Target, Protein Tlp homolog from Eubacteriales: MKNKPDDRTNNAARIQHNITNTIENIHRADEMIEETSDDNMRRTLEEKNKRREEALKGMKSEMKDETIARENGYK
Binder, the starting nanobody: QVQLVESGGGLVQAGGSLRLSCTASGRTDSIKRMAWFRQAPGKEREFLATVYWDDGTTYYMDSVKGRFTISRDKGKNTVYLQMDSLKPEDTAVYYCTARESGSGPTTYWGQGTQVTVSS

In silico complex, binder last:
């Protein structure tokens, strides 16, 4: 069980929510890419997924930094 | 091309555990991530969890977080789904997928393996 102070920086929960939404969107887009015959739509979805995967890397780094800060008493 | 073969499905009591395996063969050097989906009778297919192949990073949907664990063994080209605290509503056909890096529609699907959880 996690005992967080009630403060303005619920960053871990916010980051996790964003991660979950992003990965769901990646997989829904993968399904649409498989189903579409429209080359322009496929390309657009692939580019969105590329940006989503870059965002995941950033959010993973933010989660790691948030964990370190909490262990060190920051925030 | 990538071929995926799932195994490990079966009948299990509620509260029990089951481990699914999915082995990839063919051109496996371009796999970027693998994932598990499931489809229960009369329901839409549901994404459950994914693992990124190079660094092993995992992500889970809230419906299975804390009960299911995805993992991979790169040496065996195999992804696993450890399912604990199983409930009758987990009854479904479970599918393994592999997404290749690069352009084009290159997501591969296994044939599925049935998991049945009895009360």
């Amino acid at each position: 069980m996690k005992n967080k102070p009630d403060d303005r920086t619920n960053n871990a929960a916010r980051i996790q929510h964003n991660i979950t939404n992003t990965i769901e969107n990646i997989h829904r887009a993968d399904e649409m890419i498989e189903e579409t015959s429209d080359d322009n739509m496929r390309r657009t979805l692939e580019e969105k997924n590329k940006r989503r995967e870059e965002a995941l890397k950033g959010m993973k780094s933010e989660m790691k930094d948030e964990t370190i800060a909490r262990e060190n008493g920051y925030k | 091309q990538v071929q995926l073969v799932e195994s490990g499905g079966g009948l299990v009591q509620a509260g029990g555990s089951l481990r699914l395996s999915c082995t990839a063969s063919g051109r496996t050097d371009s796999i970027k991530r693998m994932a598990w989906f499931r489809q229960a009778p009369g329901k839409e297919r549901e994404f459950l969890a994914t693992v990124y192949w190079d660094d092993g990073t995992t992500y889970y949907m809230d419906s299975v977080k804390g009960r299911f664990t995805i993992s991979r063994d790169k040496g065996k080209n195999t992804v696993y789904l450890q399912m604990d605290s199983l409930k009758p509503e987990d009854t479904a056909v479970y599918y393994c997928t592999a997404r290749e890096s690069g352009s084009g529609p290159t997501t591969y699907w296994g044939q599925g393996t049935q998991v049945t959880v009895s009360s």

Which protein is being targeted, and where does the nanobody sit? The target is Protein Tlp homolog, and the sequence shown may be one domain of it. Residues are counted straight along each chain, not by an antibody numbering scheme. No binder here has been made or tested: the structures and the effects on binding are all computed predictions.

The site lies on helices. It mixes acidic residues (Asp30, Glu31, Glu34, Glu35, Glu53) with greasy ones (Ile23, Ile26, Leu56), plus His27 and Lys60. In the starting model, the binder's Lys32 and Arg33 form salt bridges with target Glu53, and Arg33 also pairs with Asp30. Binder Arg45 pairs with Glu31, and Arg99 with Asp30. Binder Phe47, Thr50 and Tyr59 cover Ile23, while Tyr52 packs against Glu53 and hydrogen-bonds to it. Each trial below changes the best design so far, which at first is the starting nanobody.

## Trial 1: positions 59, 99 and 105

What would you expect if Tyr59His, Arg99Tyr and Pro105Thr were applied to the binder together? Before the change, Tyr59 packs on target Ile19, Ile23 and Leu56, Arg99 forms a salt bridge with Asp30, and Pro105 rests on Arg42.

Expect much weaker binding, according to the prediction. The model finds no trustworthy placement for this variant, so its new contacts can't be read. A likely factor is the loss of Arg99's positive charge beside an acidic patch, but the three mutations are not separated. The starting design stays the best.

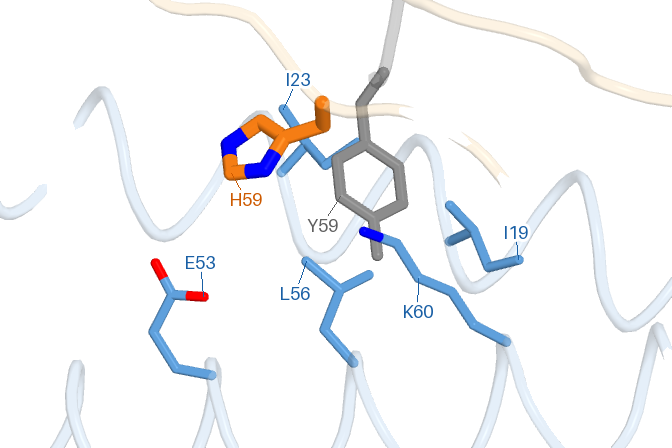
Close-up of Tyr59His near target Ile19, Ile23, Glu53, Leu56 and Lys60, with the old side chain in gray, the new one in orange and the target's residues in blue. Each close-up shows one of several predicted models, with close polar atoms joined by dashes; a bond that most other predictions lack is treated as absent in the text.

## Trial 2: positions 103, 105 and 107

Would the Ser103Asp, Pro105Ala, Thr107Val variant hurt the binder's grip on the target? In the starting design, Ser103 only grazes target Glu46, Pro105 packs on Arg42, and Thr107 lightly meets Asp30 and Glu34.

No, it is predicted to improve it. Asp103 now forms a salt bridge with target Lys50, Val107 packs on Asp30, and Ala105 makes only slight contact with Glu46. Elsewhere, binder Thr50 gains a hydrogen bond to His27, and Trp109 packs on Glu31. Opposite charges at Asp103 and Lys50 may help, though the trial can't say which mutation matters. All three are carried forward in the new best design.

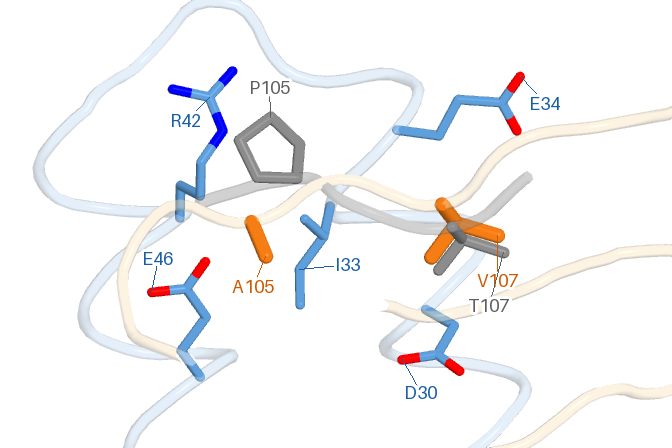
Close-up of Pro105Ala and Thr107Val near target Asp30, Ile33, Glu34, Arg42 and Glu46.

## Trial 3: positions 32, 101 and 103

After the Lys32Tyr, Ser101Trp and Asp103Gly mutations, does binding to the target go down? Lys32 starts in a salt bridge with target Glu53, Ser101 has no steady contact, and Asp103 pairs with Lys50.

Yes, it is expected to go down. Tyr32 still reaches Glu53, by packing and a hydrogen bond, and Trp101 covers Glu53, Glu54 and Lys57. But the binder shifts on the target. Arg45 loses its salt bridge with Glu31, and Phe47 and Thr50 come away from Ile23, while Gly103 has no side chain with which to hold Lys50. The new aromatic contacts probably don't repay those losses. The best design so far is unchanged.

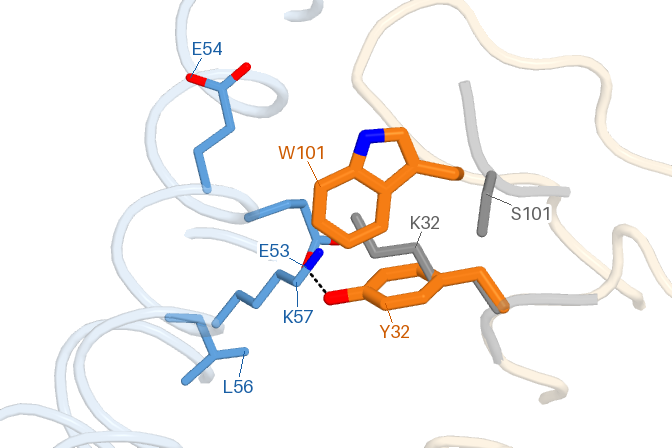
Close-up of Lys32Tyr and Ser101Trp near target Glu53, Glu54, Leu56 and Lys57, with the old binder laid onto the new pose.

## Trial 4: positions 103 and 107

What would you expect if Asp103Ser and Val107Thr were applied? Asp103 holds its salt bridge with target Lys50, and Val107 packs on Asp30.

Expect roughly unchanged binding, by the prediction. Ser103 now only skims Glu46, and Thr107 touches Asp30 lightly. These mutations restore the starting residues at both positions, leaving Pro105Ala as the only difference from the starting nanobody. That suggests Pro105Ala accounts for much of the gain in trial 2, and that the Lys50 salt bridge adds little. With no clear gain, the best design keeps Asp103 and Val107.

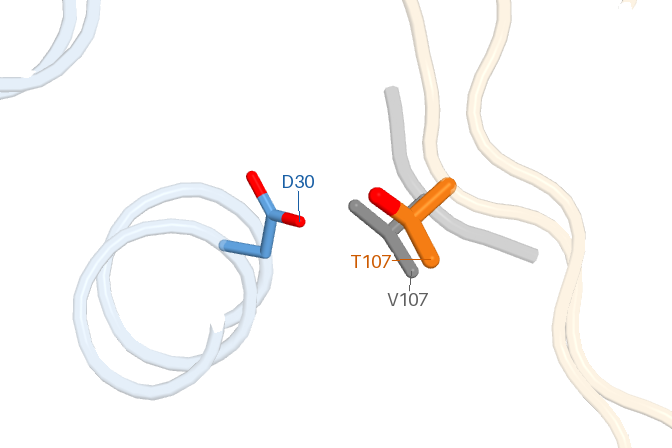
Close-up of Val107Thr near target Asp30.

## Trial 5: positions 103 and 104

Would the Asp103Arg, Gly104Tyr variant weaken the binder's hold? Asp103 pairs with target Lys50, and the backbone of Gly104 hydrogen-bonds to Glu46.

Yes, by a wide margin in the prediction. No reliable bound arrangement emerges, so there are no new contacts to describe. One plausible reason is charge: Arg103 would put a positive side chain where the earlier one met a positive lysine. The bulky Tyr104 may also matter, and the trial does not separate them. The best design stands.

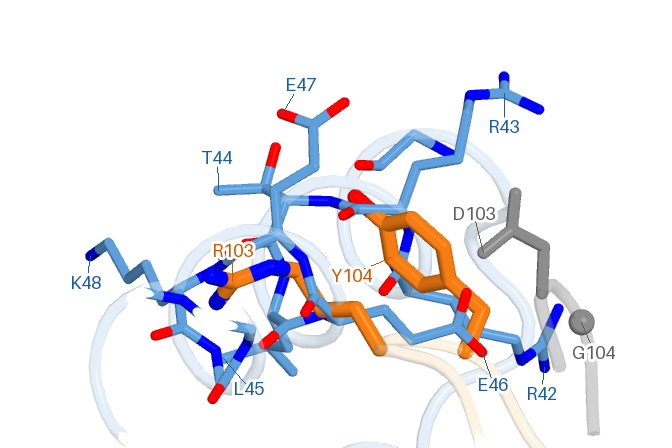
Close-up of Asp103Arg and Gly104Tyr near target residues 40 and 42 to 51, including Glu46 and Lys50, with the variant laid onto the earlier design's pose.

## Trial 6: positions 33, 59 and 107

After Arg33Phe, Tyr59Met and Val107Met, is binding to the target lower? Arg33 has salt bridges with target Asp30 and Glu53, Tyr59 packs on Ile19, Ile23 and Leu56, and Val107 packs on Asp30.

Yes, the model expects it to be much lower, and it can't place the variant with confidence. Phe33 is uncharged and can't form either salt bridge, which is a likely part of the problem, though two other contact residues change as well. Nothing is carried forward.

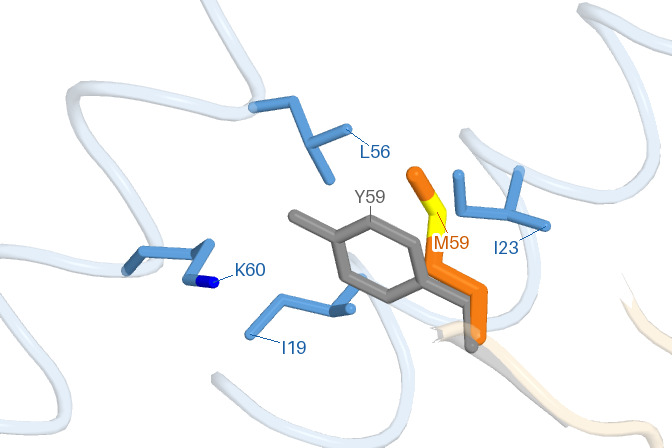
Close-up of Tyr59Met near target Ile19, Ile23, Leu56 and Lys60, with the variant laid onto the earlier design's pose.

## Trial 7: positions 33, 50 and 104

What would you expect if Arg33Gln, Thr50Trp and Gly104Ser were applied together? Arg33 pairs with target Asp30 and Glu53. Thr50 packs on Ile23 and His27 and hydrogen-bonds to His27. Gly104 offers its backbone to Glu46.

Expect far weaker binding, the prediction says. The modelled complex is too uncertain to give contacts. Gln33 is polar but neutral, so it can't replace the salt bridges, and Trp50 is much larger than the threonine it replaces. Either could contribute. The best design so far remains.

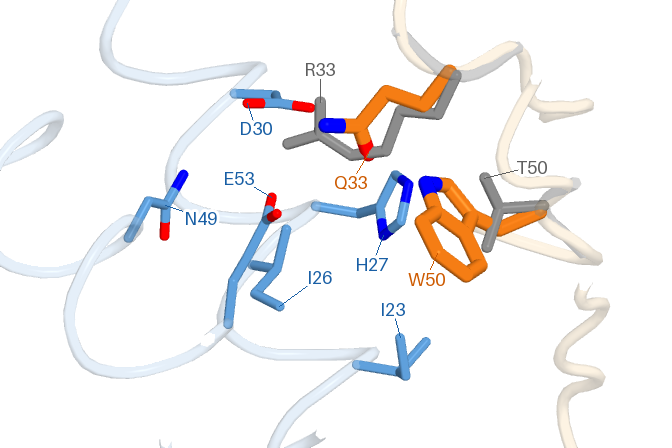
Close-up of Arg33Gln and Thr50Trp near target Ile23, Ile26, His27, Asp30, Asn49 and Glu53, with the variant laid onto the earlier design's pose.

## Trial 8: positions 32 and 33

Would the Lys32Arg, Arg33Glu variant harm the grip on the target? Both old residues form salt bridges with target Glu53, and Arg33 also has one with Asp30.

Yes, severely, according to the prediction. Again no dependable pose appears. Lys32Arg keeps the positive charge, whereas Arg33Glu reverses it and would set a negative side chain near Asp30 and Glu53. That repulsion is the likelier culprit, although the pair was tried only together. The best design is kept.

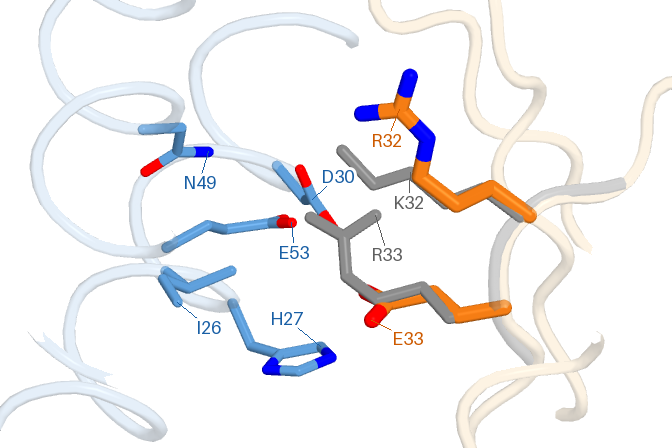
Close-up of Arg33Glu and Lys32Arg near target Ile26, His27, Asp30, Asn49 and Glu53, with the variant laid onto the earlier design's pose.

## Trial 9: positions 59 and 107

After the Tyr59Val and Val107Asn mutations, does binding go down? Tyr59 packs on target Ile19, Ile23 and Leu56, and Val107 packs on Asp30.

No, it is predicted to stay about level. The binder shifts: Val59 packs on Gln16, Ile19 and Thr20, and Asn107 hydrogen-bonds to Asp30. Arg33 loses its salt bridge with Asp30, Phe47 and Thr50 lose contacts with His27, but Arg99 now pairs with Glu53 and Asp55 with Lys60. The exchanged charge pairs may roughly balance. The best design so far does not change.

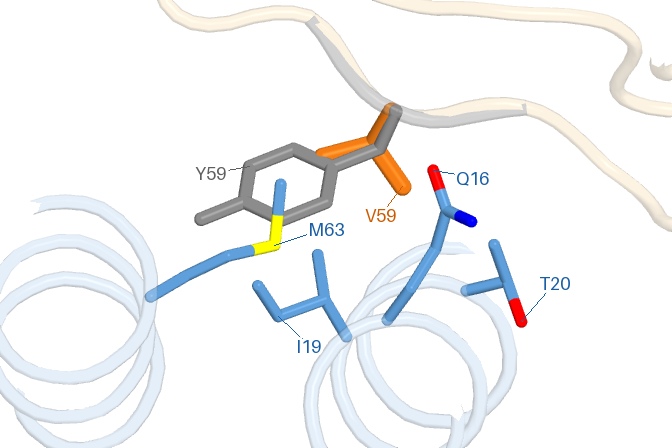
Close-up of Tyr59Val near target Gln16, Ile19, Thr20 and Met63, with the old binder laid onto the new pose.

## Trial 10: positions 32 and 59

What would you expect if Lys32Arg and Tyr59Leu were applied? Lys32 has its salt bridge with target Glu53, and Tyr59 packs on Ile19, Ile23 and Leu56.

Expect much weaker binding, by the prediction, with no pose firm enough to interpret. The old contacts don't explain this well: arginine keeps the positive charge, and leucine is still greasy. Leu59 does lack tyrosine's aromatic ring, but valine at the same position held level in trial 9. The cause stays open, and the best design stays in place.

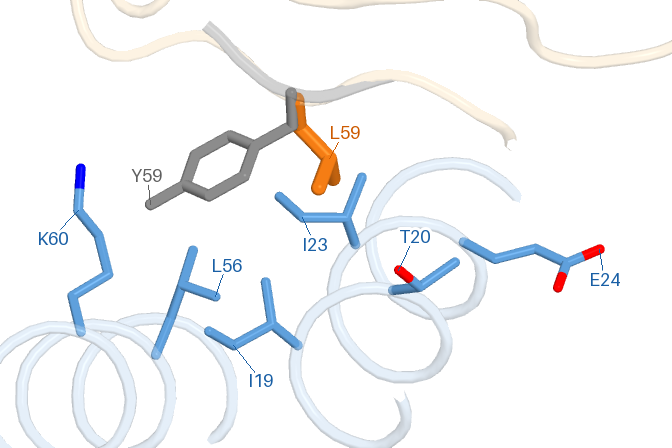
Close-up of Tyr59Leu near target Ile19, Thr20, Ile23, Glu24, Leu56 and Lys60, with the variant laid onto the earlier design's pose.

## Trial 11: positions 32 and 103

Would the Lys32Leu, Asp103Glu variant loosen the binder? Lys32 forms a salt bridge with target Glu53, and Asp103 forms one with Lys50.

No, the prediction is for stronger binding. That may seem odd, because both salt bridges disappear: Leu32 only brushes Glu53, and Glu103 has no steady contact. Met61 also loses Thr20. The one gain is a salt bridge between binder Asp55 and target Lys60, which is hardly a full explanation. Both mutations are carried forward in the new best design.

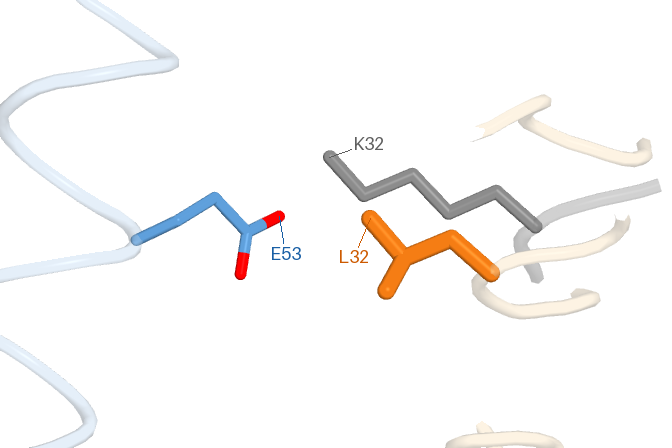
Close-up of Lys32Leu near target Glu53.

## Trial 12: positions 57 and 103

After Thr57Ser and Glu103Asp, is binding to the target going down? Thr57 packs on target Lys60, while Glu103 touches nothing steadily.

No, it is predicted to go up instead. Ser57 now hydrogen-bonds to Lys60, a polar contact that may help. Asp103, restored here, still has no steady contact. Arg45 loses a salt bridge with Glu34, and Thr50 no longer packs on Ile23, so the contacts give a mixed picture. The two mutations are not separated, and both enter the new best design.

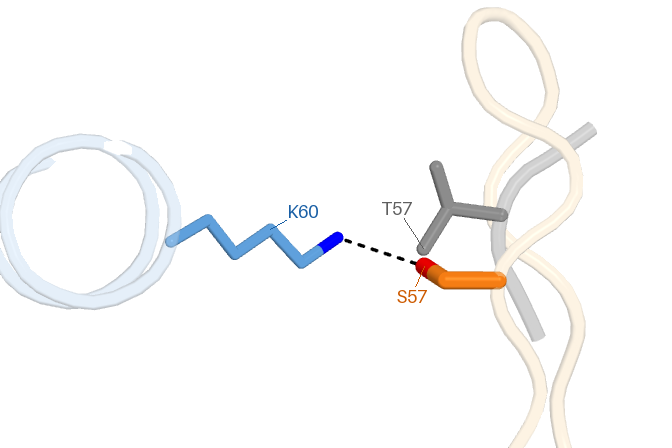
Close-up of Thr57Ser near target Lys60.

## Trial 13: positions 59 and 107

What would you expect if Tyr59His and Val107Glu were applied? Tyr59 now packs on target Ile23, and Val107 on Asp30.

Expect weaker binding, the model suggests. The binder shifts again. His59 packs on Gln16 and Ile19 and hydrogen-bonds to Gln16, but Glu107 sits close to Asp30, where like charges should repel. Leu32 loses Glu53, and Arg33 loses His27. New contacts, including a salt bridge from Arg99 to Asp30, don't seem to make up for this. The best design is unchanged.

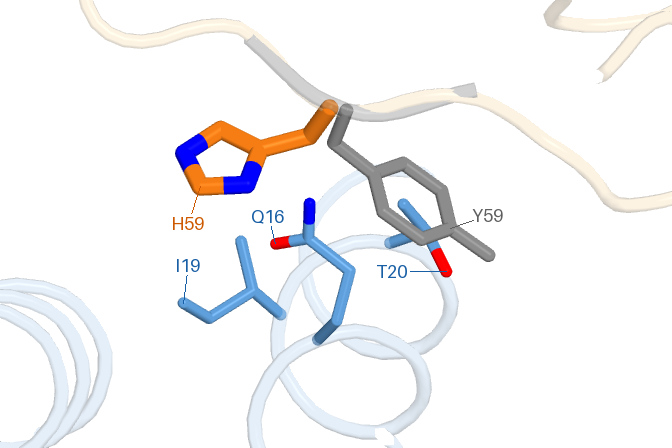
Close-up of Tyr59His near target Gln16, Ile19 and Thr20, with the old binder laid onto the new pose.

## Trial 14: positions 52 and 107

Would the Tyr52Lys, Val107Ala variant weaken the grip? Tyr52 packs on target Ile23, Glu53 and Leu56 and hydrogen-bonds to Glu53, while Val107 packs on Asp30.

Yes, drastically, in the prediction, and the variant's position on the target can't be trusted. Lys52 could be attracted to Glu53, but it lacks the aromatic ring that packs beside Ile23 and Leu56. That loss probably matters, with Val107Ala as a possible second factor. Neither mutation is kept.

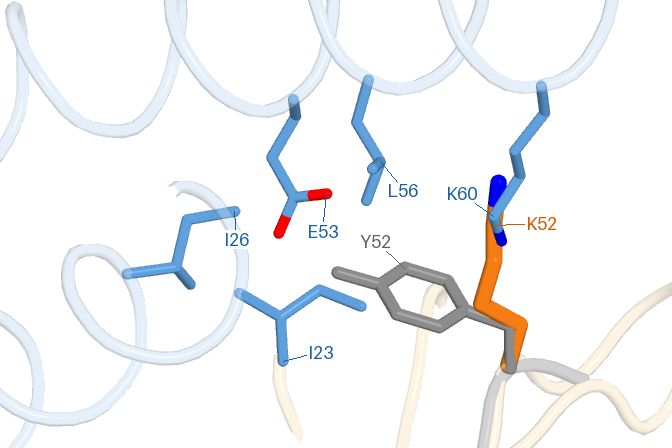
Close-up of Tyr52Lys near target Ile23, Ile26, Glu53, Leu56 and Lys60, with the variant laid onto the earlier design's pose.

## Trial 15: positions 52, 59 and 107

After Tyr52Trp, Tyr59Gly and Val107Ser, does binding fall? Tyr52 touches target Ile23, Glu53 and Leu56, Tyr59 packs on Ile23, and Val107 packs on Asp30.

Yes, it is expected to fall sharply, without a pose clear enough to describe. Trp52 remains aromatic but is larger, and Gly59 has no side chain to cover Ile23. The missing side chain is a reasonable suspect, not a proven one. The best design so far holds its place.

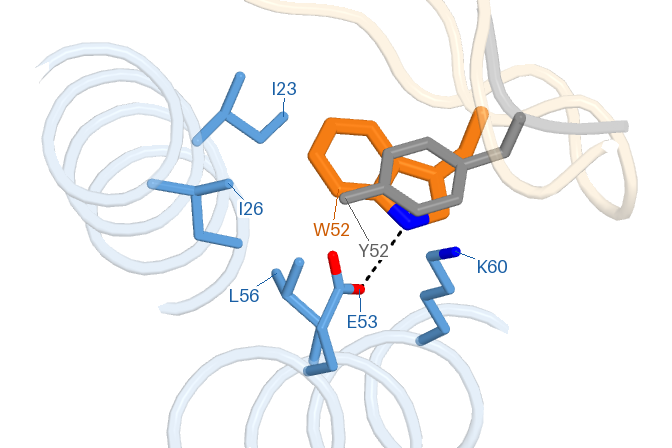
Close-up of Tyr52Trp near target Ile23, Ile26, Glu53, Leu56 and Lys60.

## Trial 16: positions 32, 33 and 59

What would you expect if Leu32Asp, Arg33Glu and Tyr59Pro were applied? Leu32 packs on target Glu53. Arg33 pairs with Asp30 and Glu53, and also packs on and hydrogen-bonds to His27. Tyr59 packs on Ile23.

Expect far weaker binding, as computed, with no convincing placement. Two new negative charges would face an acidic surface, so repulsion is the natural inference, although Tyr59Pro may add to the damage. The best design remains as it was.

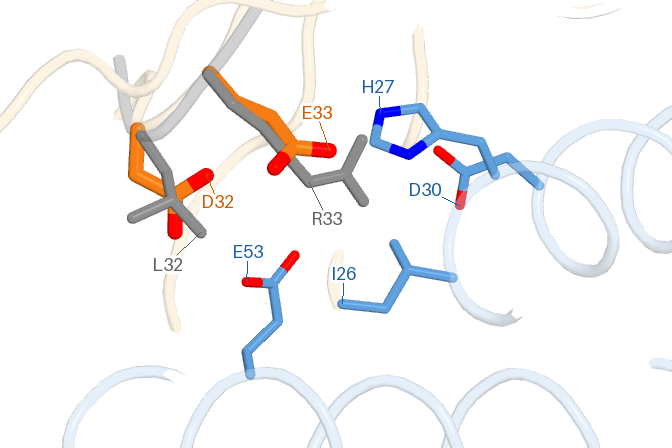
Close-up of Arg33Glu and Leu32Asp near target Ile26, His27, Asp30 and Glu53, with the variant laid onto the earlier design's pose.

## Trial 17: positions 32, 100 and 107

Would the Leu32Gln, Glu100Gln, Val107Thr variant reduce binding? Leu32 packs on target Glu53, Glu100 has no steady contact, and Val107 packs on Asp30.

Yes, the prediction is for weaker binding. Gln32 barely reaches Glu53, and Gln100 still contacts nothing steadily. Thr107 keeps its packing on Asp30 and adds a hydrogen bond. The lost packing at position 32 may be the reason, but the trial doesn't isolate it. None of the three is carried forward.

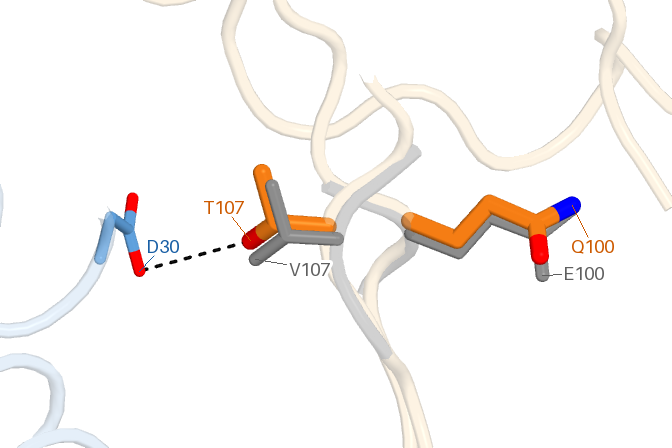
Close-up of Val107Thr and Glu100Gln near target Asp30.

## Trial 18: positions 99 and 101

After Arg99Ile and Ser101Ala, is the binding going down? Arg99 only lightly touches target Glu53 in this design, and Ser101 has no steady contact.

Yes, it goes down a great deal in the prediction, and no secure pose is found. Such slight contacts don't explain so large a drop. Arg99's positive charge may still favor the acidic site from a distance, and isoleucine would remove it. The best design so far is therefore the final one.

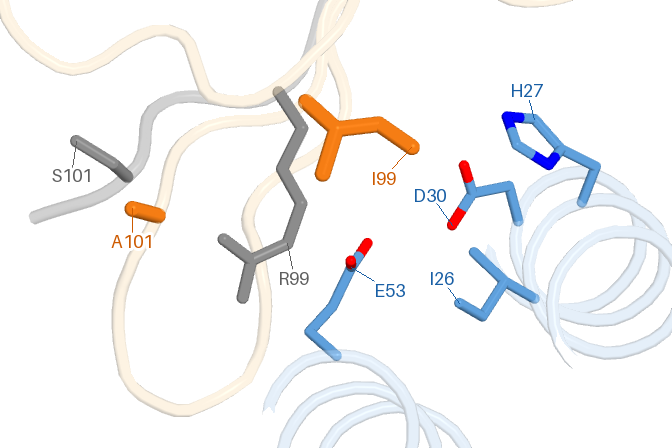
Close-up of Arg99Ile and Ser101Ala near target Ile26, His27, Asp30 and Glu53, with the variant laid onto the earlier design's pose.

## What does this target want from a binder?

The best design overall comes from trial 12. It carries Lys32Leu, Thr57Ser, Ser103Asp, Pro105Ala and Thr107Val, and its predicted binding is far stronger than the starting nanobody's.

Final binder: QVQLVESGGGLVQAGGSLRLSCTASGRTDSILRMAWFRQAPGKEREFLATVYWDDGSTYYMDSVKGRFTISRDKGKNTVYLQMDSLKPEDTAVYYCTARESGDGATVYWGQGTQVTVSS

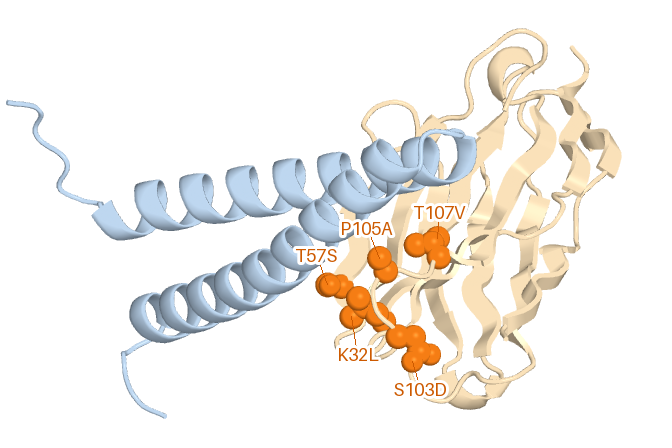
The whole final complex, with the target in pale blue, the binder in pale orange and the side chains that differ from the start as orange spheres.

Which positions carry the interface? The predictions favor positive charge facing the acidic helices. Arg33 is the clearest case: Phe, Gln and Glu all come with large predicted losses, though always alongside other mutations. Arg45 pairs with target Glu31 and Glu35 in the final model but is never varied. Arg99 also looks worth keeping, even where its contacts are slight.

What should cover the greasy part? Tyr52 suits Ile23, Leu56 and Glu53 together, and both replacements, Lys and Trp, fare much worse in combination. Phe47 packs on Ile23 and His27, untested by mutation. Position 59 is less strict: Tyr works and Val holds level, while His, Met, Leu, Gly and Pro all appear in weaker variants.

Where is there freedom? Position 32 does not need a charge, since Leu belongs to the best design, but Asp and Gln sit in losing sets. At position 107, Val, Thr and Asn can all be tolerated, while Glu risks repulsion from Asp30. Ala at 105 looks favorable. Asp at 103 is acceptable without being essential, and Arg there is a risk. Near Lys60, Ser57 and Asp55 offer suitable polar and negative partners.

What should be avoided? Above all, the predictions advise against new negative charge facing Asp30 and Glu53, and against giving up Arg33 or Tyr52.